A binder at this site had to cover a patch of leucines, meet the backbone and an arginine of an exposed loop, and accommodate the acidic side chains around them. The target was a HalOD1 output domain-containing protein from an unclassified Haladaptatus, and the binder was an antibody Fv. All structures and binding outcomes here were computed, and none came from an assay.

Target sequence: MCANRASAVALEALVQYDDLDLDEMGLRLYDLVDPEALDSLFCHQEESAPSVEFEVCDATVHVWQSDGEIRARVNDEHD

Starting Fv: VH: QVQLQQSRAELARPGASVKMSCKASGYTFTNHNIQWVKQRPGQALEWIGYIAPADGFTKNNQKFKDKATLTADKSSSTAYMQLSSLTSDDSAVYYCARDGLLSSYWGQGTTLTVSS VL: DIVLTQSPAILSVTPGDSVSLSCRASQSISLFVHWYQQRSHESPRLLITYAKRRASGIPSRFSGNGSGTDFTLNINSVETEDFGMYFCQQAYTVPETFGGGTKLEIK

Computed backbone of the complex, before any changes:
């Protein structure tokens, strides 16, 4: 049983990131990253801490597991 | 003021084809996928698929792979769905929708009646 | 395909009643459930995204809850404009699928 779902954590990080207007992209999460695969990867890792990154516009979403918790953050690329 | 204006009701015979349209306004057409959904009375809505107008990429429900063909015309900001080899099961209201991560805007629907 | 089962099929209430509509998924879909209202002869209107996030312009009497397989749409103090059909939709994986709907009707 997974206490936190990786896809939900990634989505909440995206939604809370004020500098990114995701509605202008017109995409579902499954067009950016496979939510079922992401959840499966993080659910079955007992000893190795998985880490995944995927691109959204100018930003990178990083999902990782630390101290038994799934975390996500959004990092802007800037020039 | 995102708006999707769909084409008028269609009456067709079994075995024919129809092509219905979904004209978009109030946003940059190529920035959003256009979804298509089928609604028959008394049955659940069925997702047909989407088209990405920027490059014509489509993702289709396998159930509709040989039934529905999705296209888009960037110059007129219009998405199209063609239904082929019509049967009475194709009688339904068809919606187009512009989806985003957090939003969904729907057209008014096009009623198709297939009658022998 | 992920099956969404909505219950009850019909819910008869008087204005002012509070109601809960259920949507159950055949497998975990995380929080990837959206709720729509469809009034008679209208297109669907998005109410709730991602299980609990109200769409823009939706009154606070609408709320959503749930994660995994069991999801609920709540309507506090039903108003006369709220009667109609309510659908859940999953957008976790392709093909997207919808529940069969709950008809909210006046008692």
């Amino acid at each position: 049983m997974c206490a936190n779902r990786a896809s939900a954590v990634a989505l909440e990080a995206l939604v809370q990131y004020d500098d990114l207007d995701l509605d202008e992209m017109g995409l579902r999460l499954y067009d950016l990253v496979d939510p079922e695969a992401l959840d499966s990867l993080f659910c079955h890792q007992e000893e190795s801490a998985p880490s995944v990154e995927f691109e959204v516009c100018d930003a990178t979403v990083h999902v990782w597991q630390s101290d038994g918790e799934i975390r996500a953050r959004v990092n802007d690329e800037h020039d | 003021q995102v708006q999707l204006q769909q084409s008028r009701a269609e009456l067709a015979r079994p075995g024919a084809s129809v092509k219905m349209s979904c004209k978009a306004s109030g946003y940059t057409f190529t920035n959003h996928n256009i979804q298509w959904v089928k609604q028959r009375p008394g049955q659940a809505l069925e997702w047909i698929g989407y088209i990405a107008p920027a490059d014509g990429f489509t993702k289709n429900n396998q159930k509709f792979k040989d039934k529905a063909t999705l296209t888009a015309d960037k110059s007129s900001s219009t998405a199209y769905m063609q239904l082929s080899s019509l049967t009475s099961d194709d009688s339904a209201v068809y919606y187009c929708a512009r989806d985003g991560l957090l939003s969904s805007y729907w057209g008014q629907g096009t009623t198709l009646t297939v009658s022998s | 395909d992920i099956v969404l089962t909505q219950s009850p099929a019909i819910l008869s209430v008087t204005p002012g009643d509070s109601v809960s509509l259920s949507c159950r998924a055949s497998q975990s879909i995380s929080l990837f459930v959206h709720w729509y209202q469809q009034r008679s002869h209208e297109s669907p209107r998005l109410l709730i995204t991602y299980a609990k996030r109200r769409a823009s312009g939706i009154p606070s009497r609408f709320s959503g809850n749930g994660s995994g397989t069991d999801f609920t749409l709540n309507i506090n103090s039903v108003e006369t404009e709220d009667f109609g059909m309510y659908f859940c939709q999953q957008a976790y994986t392709v093909p997207e699928t919808f529940g069969g709907g709950t008809k909210l009707e006046i008692k």

Numbering runs sequentially along each chain. Antibody residues are marked heavy-chain or light-chain, and unmarked residues belong to the target. Each design was made from and compared with the best one so far, called the reference.

The predicted affinity conferred by heavy-chain L101F exceeded that of the starting Fv. The leucine, in CDR-H3, had packed against L11 and L22 and formed a backbone hydrogen bond with L27. Phenylalanine kept these contacts, reached M25 and L29, and added a backbone bond to M25. The larger ring probably filled the hydrophobic patch more completely. This design became the reference.

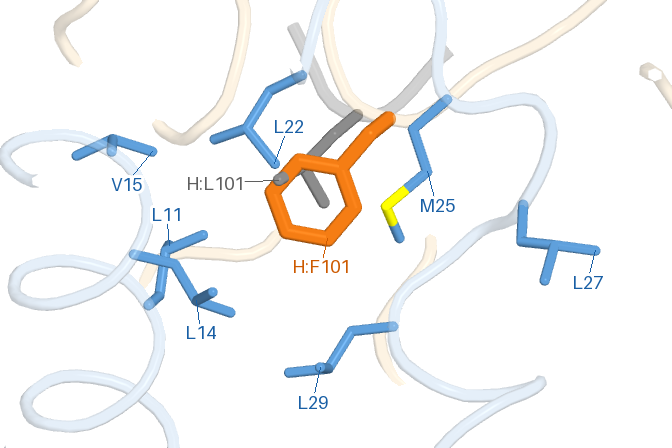
Heavy-chain L101F among L11, L22, M25, L27 and L29, with the old side chain gray, the new one orange and target residues blue. Each close-up shows one of several predicted models, with close polar atoms joined by dashes; the text follows the consensus of the predictions, so the two can differ.

Heavy-chain N33Y with light-chain Y50M brought a large loss in predicted binding. In CDR-H1, tyrosine lay against L27, but the asparagine's backbone bond to G26 was gone. The CDR-L2 methionine touched L11 as its predecessor had, while heavy-chain F101 lost contact with L22. Added bulk may have unsettled the fit to the target loop, though either mutation could have been responsible.

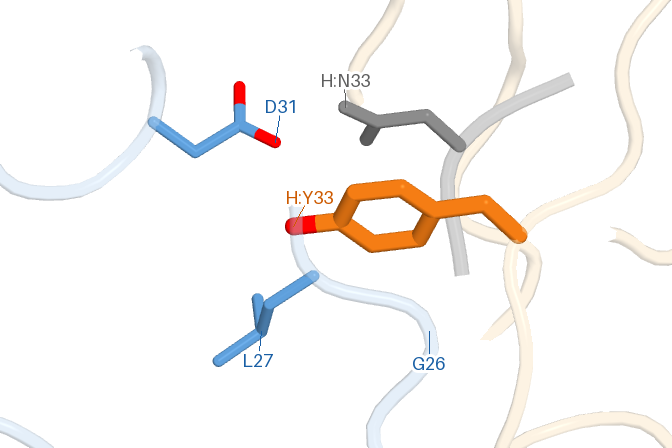
Heavy-chain N33Y near G26, L27 and D31.

When light-chain F32R and Y92N were modeled together, the complex was strongly destabilized, and no reliable binding arrangement emerged. The CDR-L1 phenylalanine had covered S7, L11, L29 and P35. The CDR-L3 tyrosine had rested on P35 and E36 and hydrogen-bonded to D39. Losing both rings, and placing a charge beside leucines, plausibly explained the result.

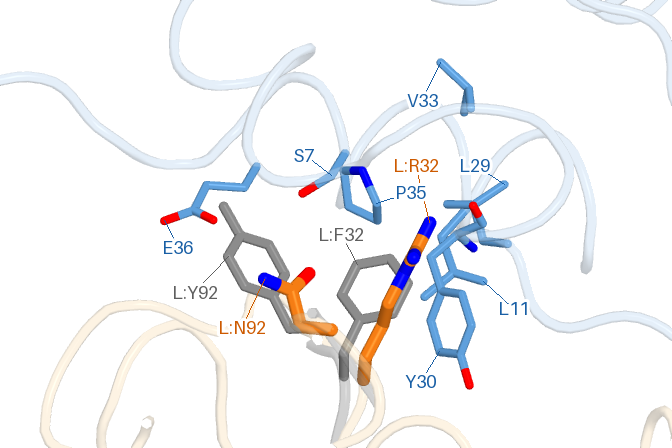
Light-chain F32R and Y92N laid onto the reference pose, near S7, L11, L29, P35 and E36.

Predicted affinity after heavy-chain L102K and light-chain E96W stood far below the reference. In CDR-H3, lysine traded packing on L22 for a bond from its backbone to D23. In CDR-L3, tryptophan still lay against Y30 but lost the glutamate's hydrogen bond to it and the salt bridge to R28. Leaving that arginine with one less counter-charge was a likely cost, although the mutations were not separated.

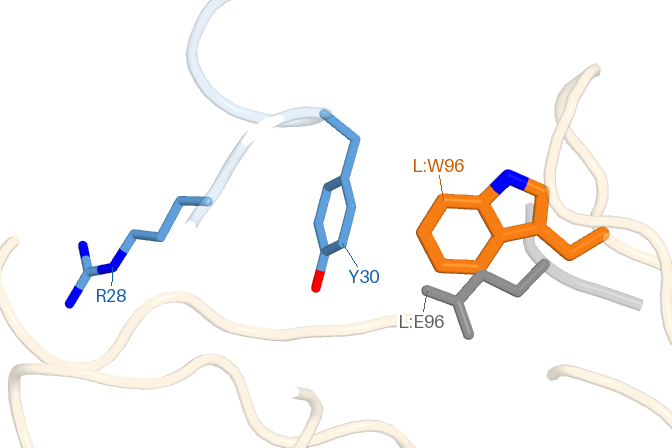
Light-chain E96W beside R28 and Y30.

Heavy-chain G100S with light-chain S30Q and A91V was predicted to bind more tightly than the reference. The CDR-H3 glycine had only grazed the target loop, whereas serine hydrogen-bonded to the D23 backbone. In CDR-L1, glutamine kept the serine's bond to the N4 backbone and exchanged one with S7 for one with D39. The CDR-L3 valine packed on R28, as alanine had. The new polar contacts may have helped, but the gain belonged to the set, and all three mutations were carried forward.

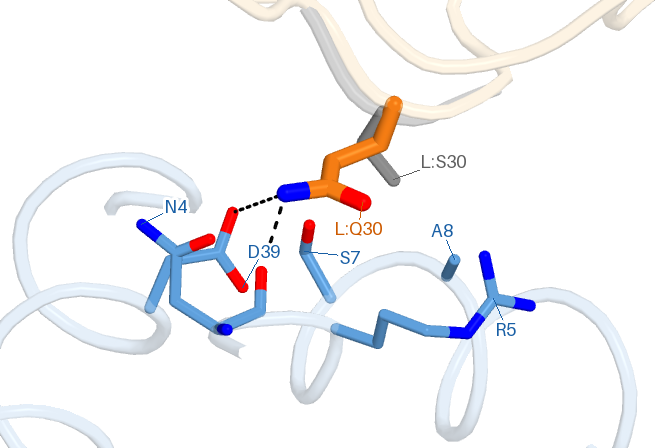
Light-chain S30Q with N4, R5, S7, A8 and D39.

The modeled affinity conferred by light-chain Q30D trailed that of the new reference. Aspartate touched N4 and A8 but lost both hydrogen bonds, to the N4 backbone and to D39. A carboxylate cannot normally donate a hydrogen bond, and this one may also have been repelled by D39.

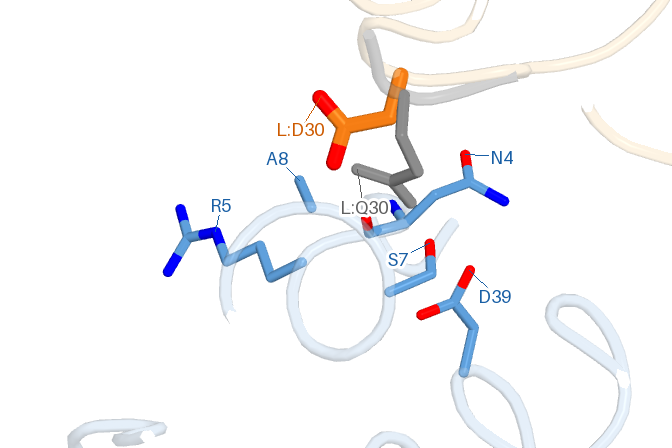
Light-chain Q30D near N4, A8 and D39.

For heavy-chain L102H and S103T with light-chain V91L, the computed consequence was a loss of binding. Histidine kept the L22 contact, both new CDR-H3 residues engaged D23, and leucine still packed on R28. However, heavy-chain N31 and N33 lost their backbone bonds to G26. The extra contact with D23 may have come at the expense of CDR-H1's hold on the loop.

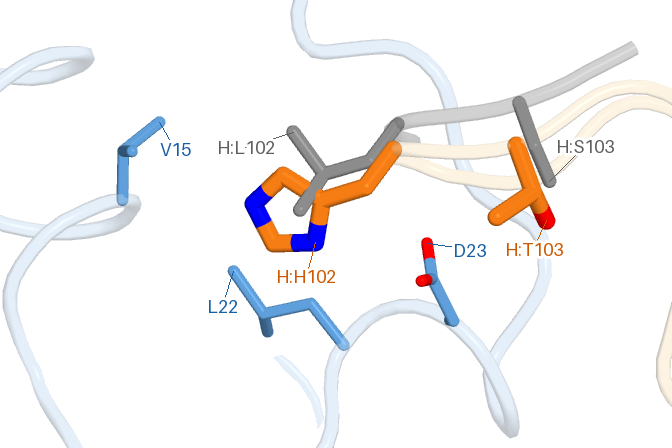
Heavy-chain L102H and S103T beside V15, L22 and D23.

Modeling heavy-chain S100G and F101L with light-chain V91A destabilized the complex greatly. These reversions left light-chain Q30 as the only change from the start. Glycine gave up the D23 bond, leucine packed only on L11 and L22, and alanine stayed against R28. The CDR-H1 backbone bonds to G26 also disappeared. The result agreed with the earlier benefit of phenylalanine and showed that the glutamine alone could not sustain the predicted gains.

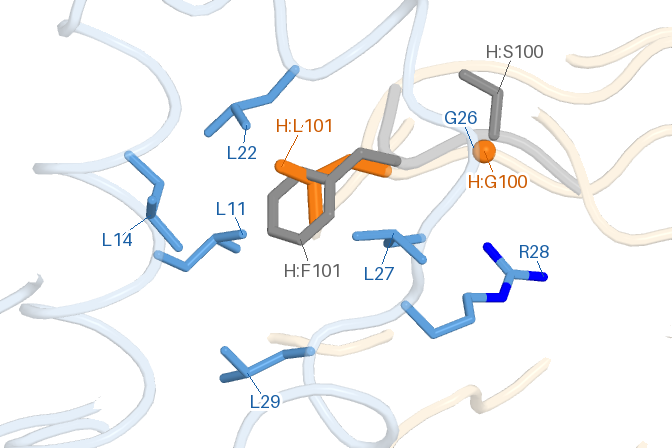
Heavy-chain F101L and S100G with L11, L14, L22 and G26 through L29.

Computed affinity after heavy-chain Y50H stood about level with the reference. The CDR-H2 tyrosine had hydrogen-bonded to D31, while histidine packed on Y30 instead. Heavy-chain N33 picked up a bond to D31, which perhaps compensated. The mutation was not kept.

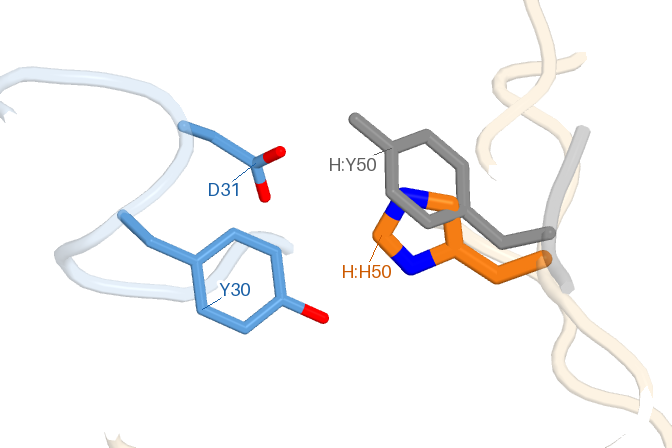
Heavy-chain Y50H beside Y30 and D31.

Heavy-chain D99G with light-chain Q30S was predicted to be nearly indistinguishable from the reference, which remained in place. Glycine removed a CDR-H3 salt bridge to R28, and serine bonded to the N4 backbone and S7 rather than D39. New backbone bonds, from heavy-chain S100 to R28 and heavy-chain F101 to L27, may have offset the loss. Light-chain E96 also remained available as a counter-charge.

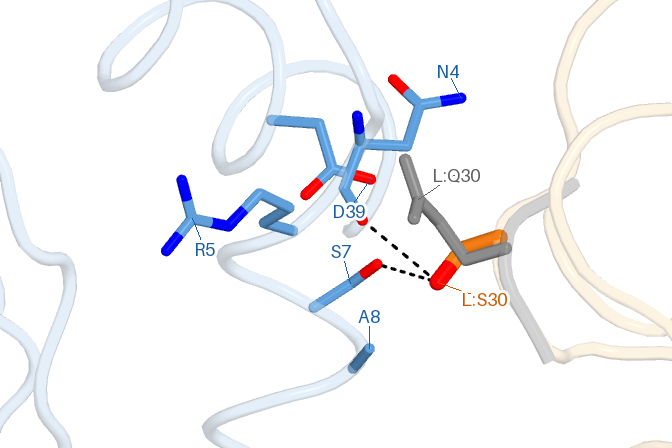
Light-chain Q30S with N4, S7 and D39.

The predicted affinity conferred by heavy-chain N33L with light-chain Q30Y and V94I fell far short of the reference. The original residues had bonded to G26, bonded to N4 and D39, and packed on Y30, respectively. Bulkier, more hydrophobic replacements may have fitted poorly, but the model found no dependable pose in which to examine them.

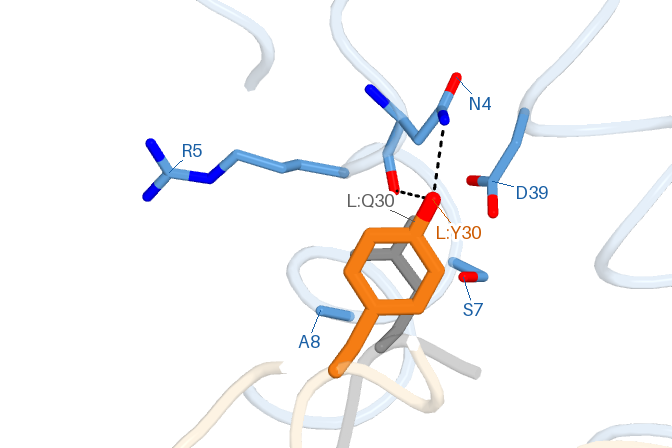
Light-chain Q30Y in relation to N4, R5, S7, A8 and D39.

Heavy-chain N33D with S100N produced a large predicted loss. Again the placement of the antibody was too uncertain to read contacts. Both positions had bonded to the target backbone, at G26 and D23. A new negative charge near D31 or crowding by the larger asparagine were possible causes.

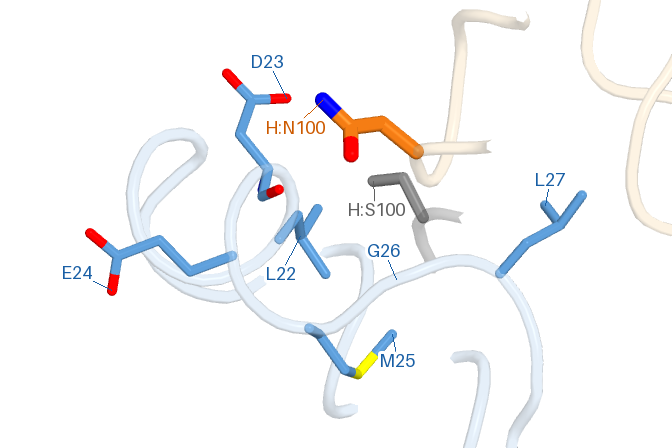
Heavy-chain S100N in relation to L22 through L27.

When heavy-chain L102Y was modeled, the complex was essentially unaffected. Tyrosine retained L22 and added V15 and D23, but heavy-chain F101 lost packing on L14 and L27, and heavy-chain N31 lost its bond to G26. Gains and losses apparently balanced, and the leucine stayed.

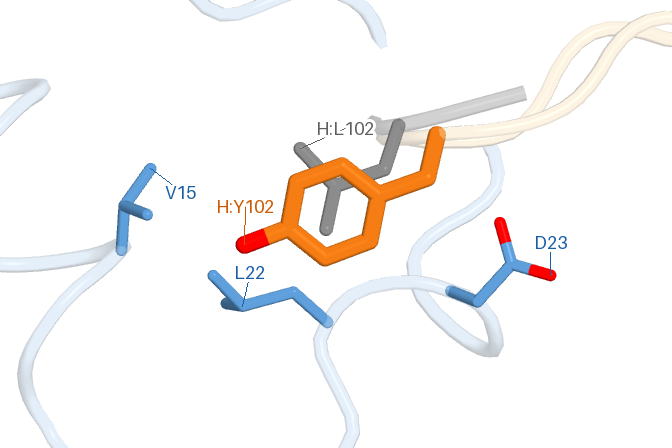
Heavy-chain L102Y against V15, L22 and D23.

Predicted affinity after light-chain Q30L lay far below the reference. Leucine packed on R5 and A8 but could not replace the glutamine's bonds to N4 and D39. The bonds from heavy-chain N31 to G26 and heavy-chain S100 to D23 were lost too. Together with the aspartate result, this suggested that the position needed a hydrogen-bond donor.

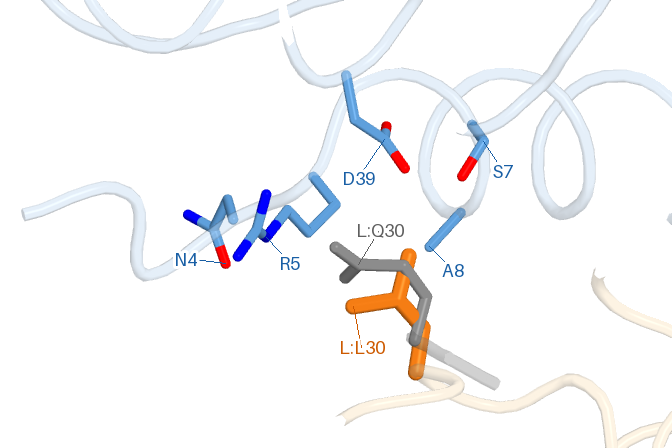
Light-chain Q30L near N4, R5, A8 and D39.

Heavy-chain D99E with light-chain V94P was predicted to be tighter than the reference. The longer glutamate kept the R28 salt bridge, added a bond to the R28 backbone and packed on L27, despite approaching the like-charged D31. The CDR-L3 proline lay on Y30 as valine had, and heavy-chain K59 also reached that ring. Greater reach or a stiffer CDR-L3 could have contributed. Both mutations were kept.

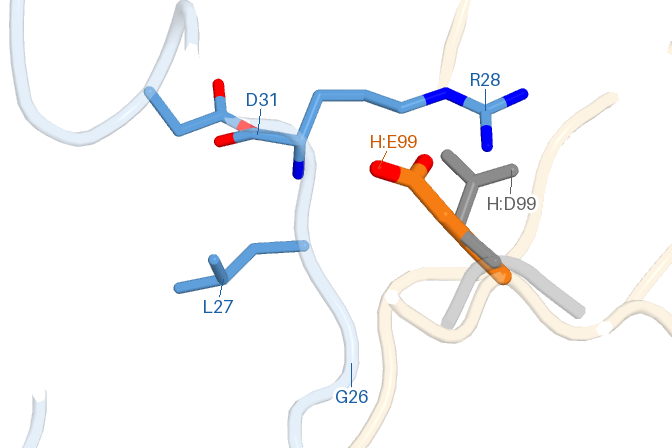
Heavy-chain D99E with G26, L27, R28 and D31.

That design was the best overall. It carried heavy-chain D99E, G100S and L101F and light-chain S30Q, A91V and V94P, and it was predicted to bind far better than the starting Fv, with a confidently modeled interface.

Final Fv: VH: QVQLQQSRAELARPGASVKMSCKASGYTFTNHNIQWVKQRPGQALEWIGYIAPADGFTKNNQKFKDKATLTADKSSSTAYMQLSSLTSDDSAVYYCARESFLSSYWGQGTTLTVSS VL: DIVLTQSPAILSVTPGDSVSLSCRASQSIQLFVHWYQQRSHESPRLLITYAKRRASGIPSRFSGNGSGTDFTLNINSVETEDFGMYFCQQVYTPPETFGGGTKLEIK

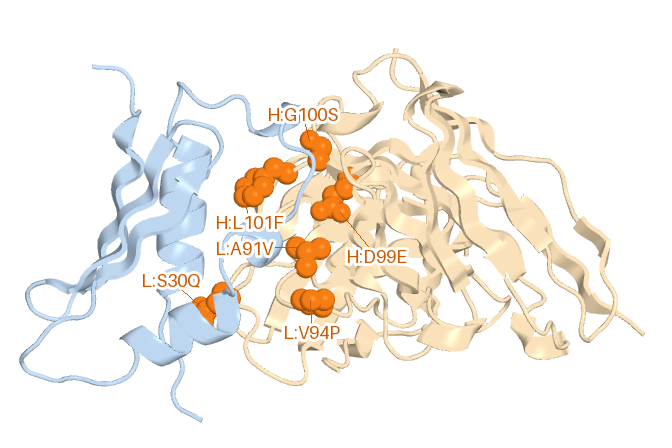
The final complex, with the target pale blue, the antibody pale orange and side chains that differ from the start as orange spheres.

The predictions favored aromatic cover for the hydrophobic patch, most clearly heavy-chain F101 against L11, L22, M25, L27 and L29. Light-chain F32 and Y92 extended that cover toward P35, though they were only tested together. Around R28 and Y30, the favored arrangement was light-chain E96 and heavy-chain E99 as counter-charges, with compact light-chain V91 and P94 alongside. The acid at heavy-chain 99 appeared dispensable in one combination.

At the polar edges, the models preferred a neutral donor at light-chain 30, glutamine or possibly serine, and a serine at heavy-chain 100 facing D23. Heavy-chain N33, next to G26, seemed best left alone, as every design that replaced it fared much worse, always with other mutations present. Heavy-chain 50 tolerated histidine, and heavy-chain 102 tolerated tyrosine. The changes to avoid were an acidic or hydrophobic side chain at light-chain 30, stripping aromatic rings from the patch, and probably removing the charge at light-chain 96.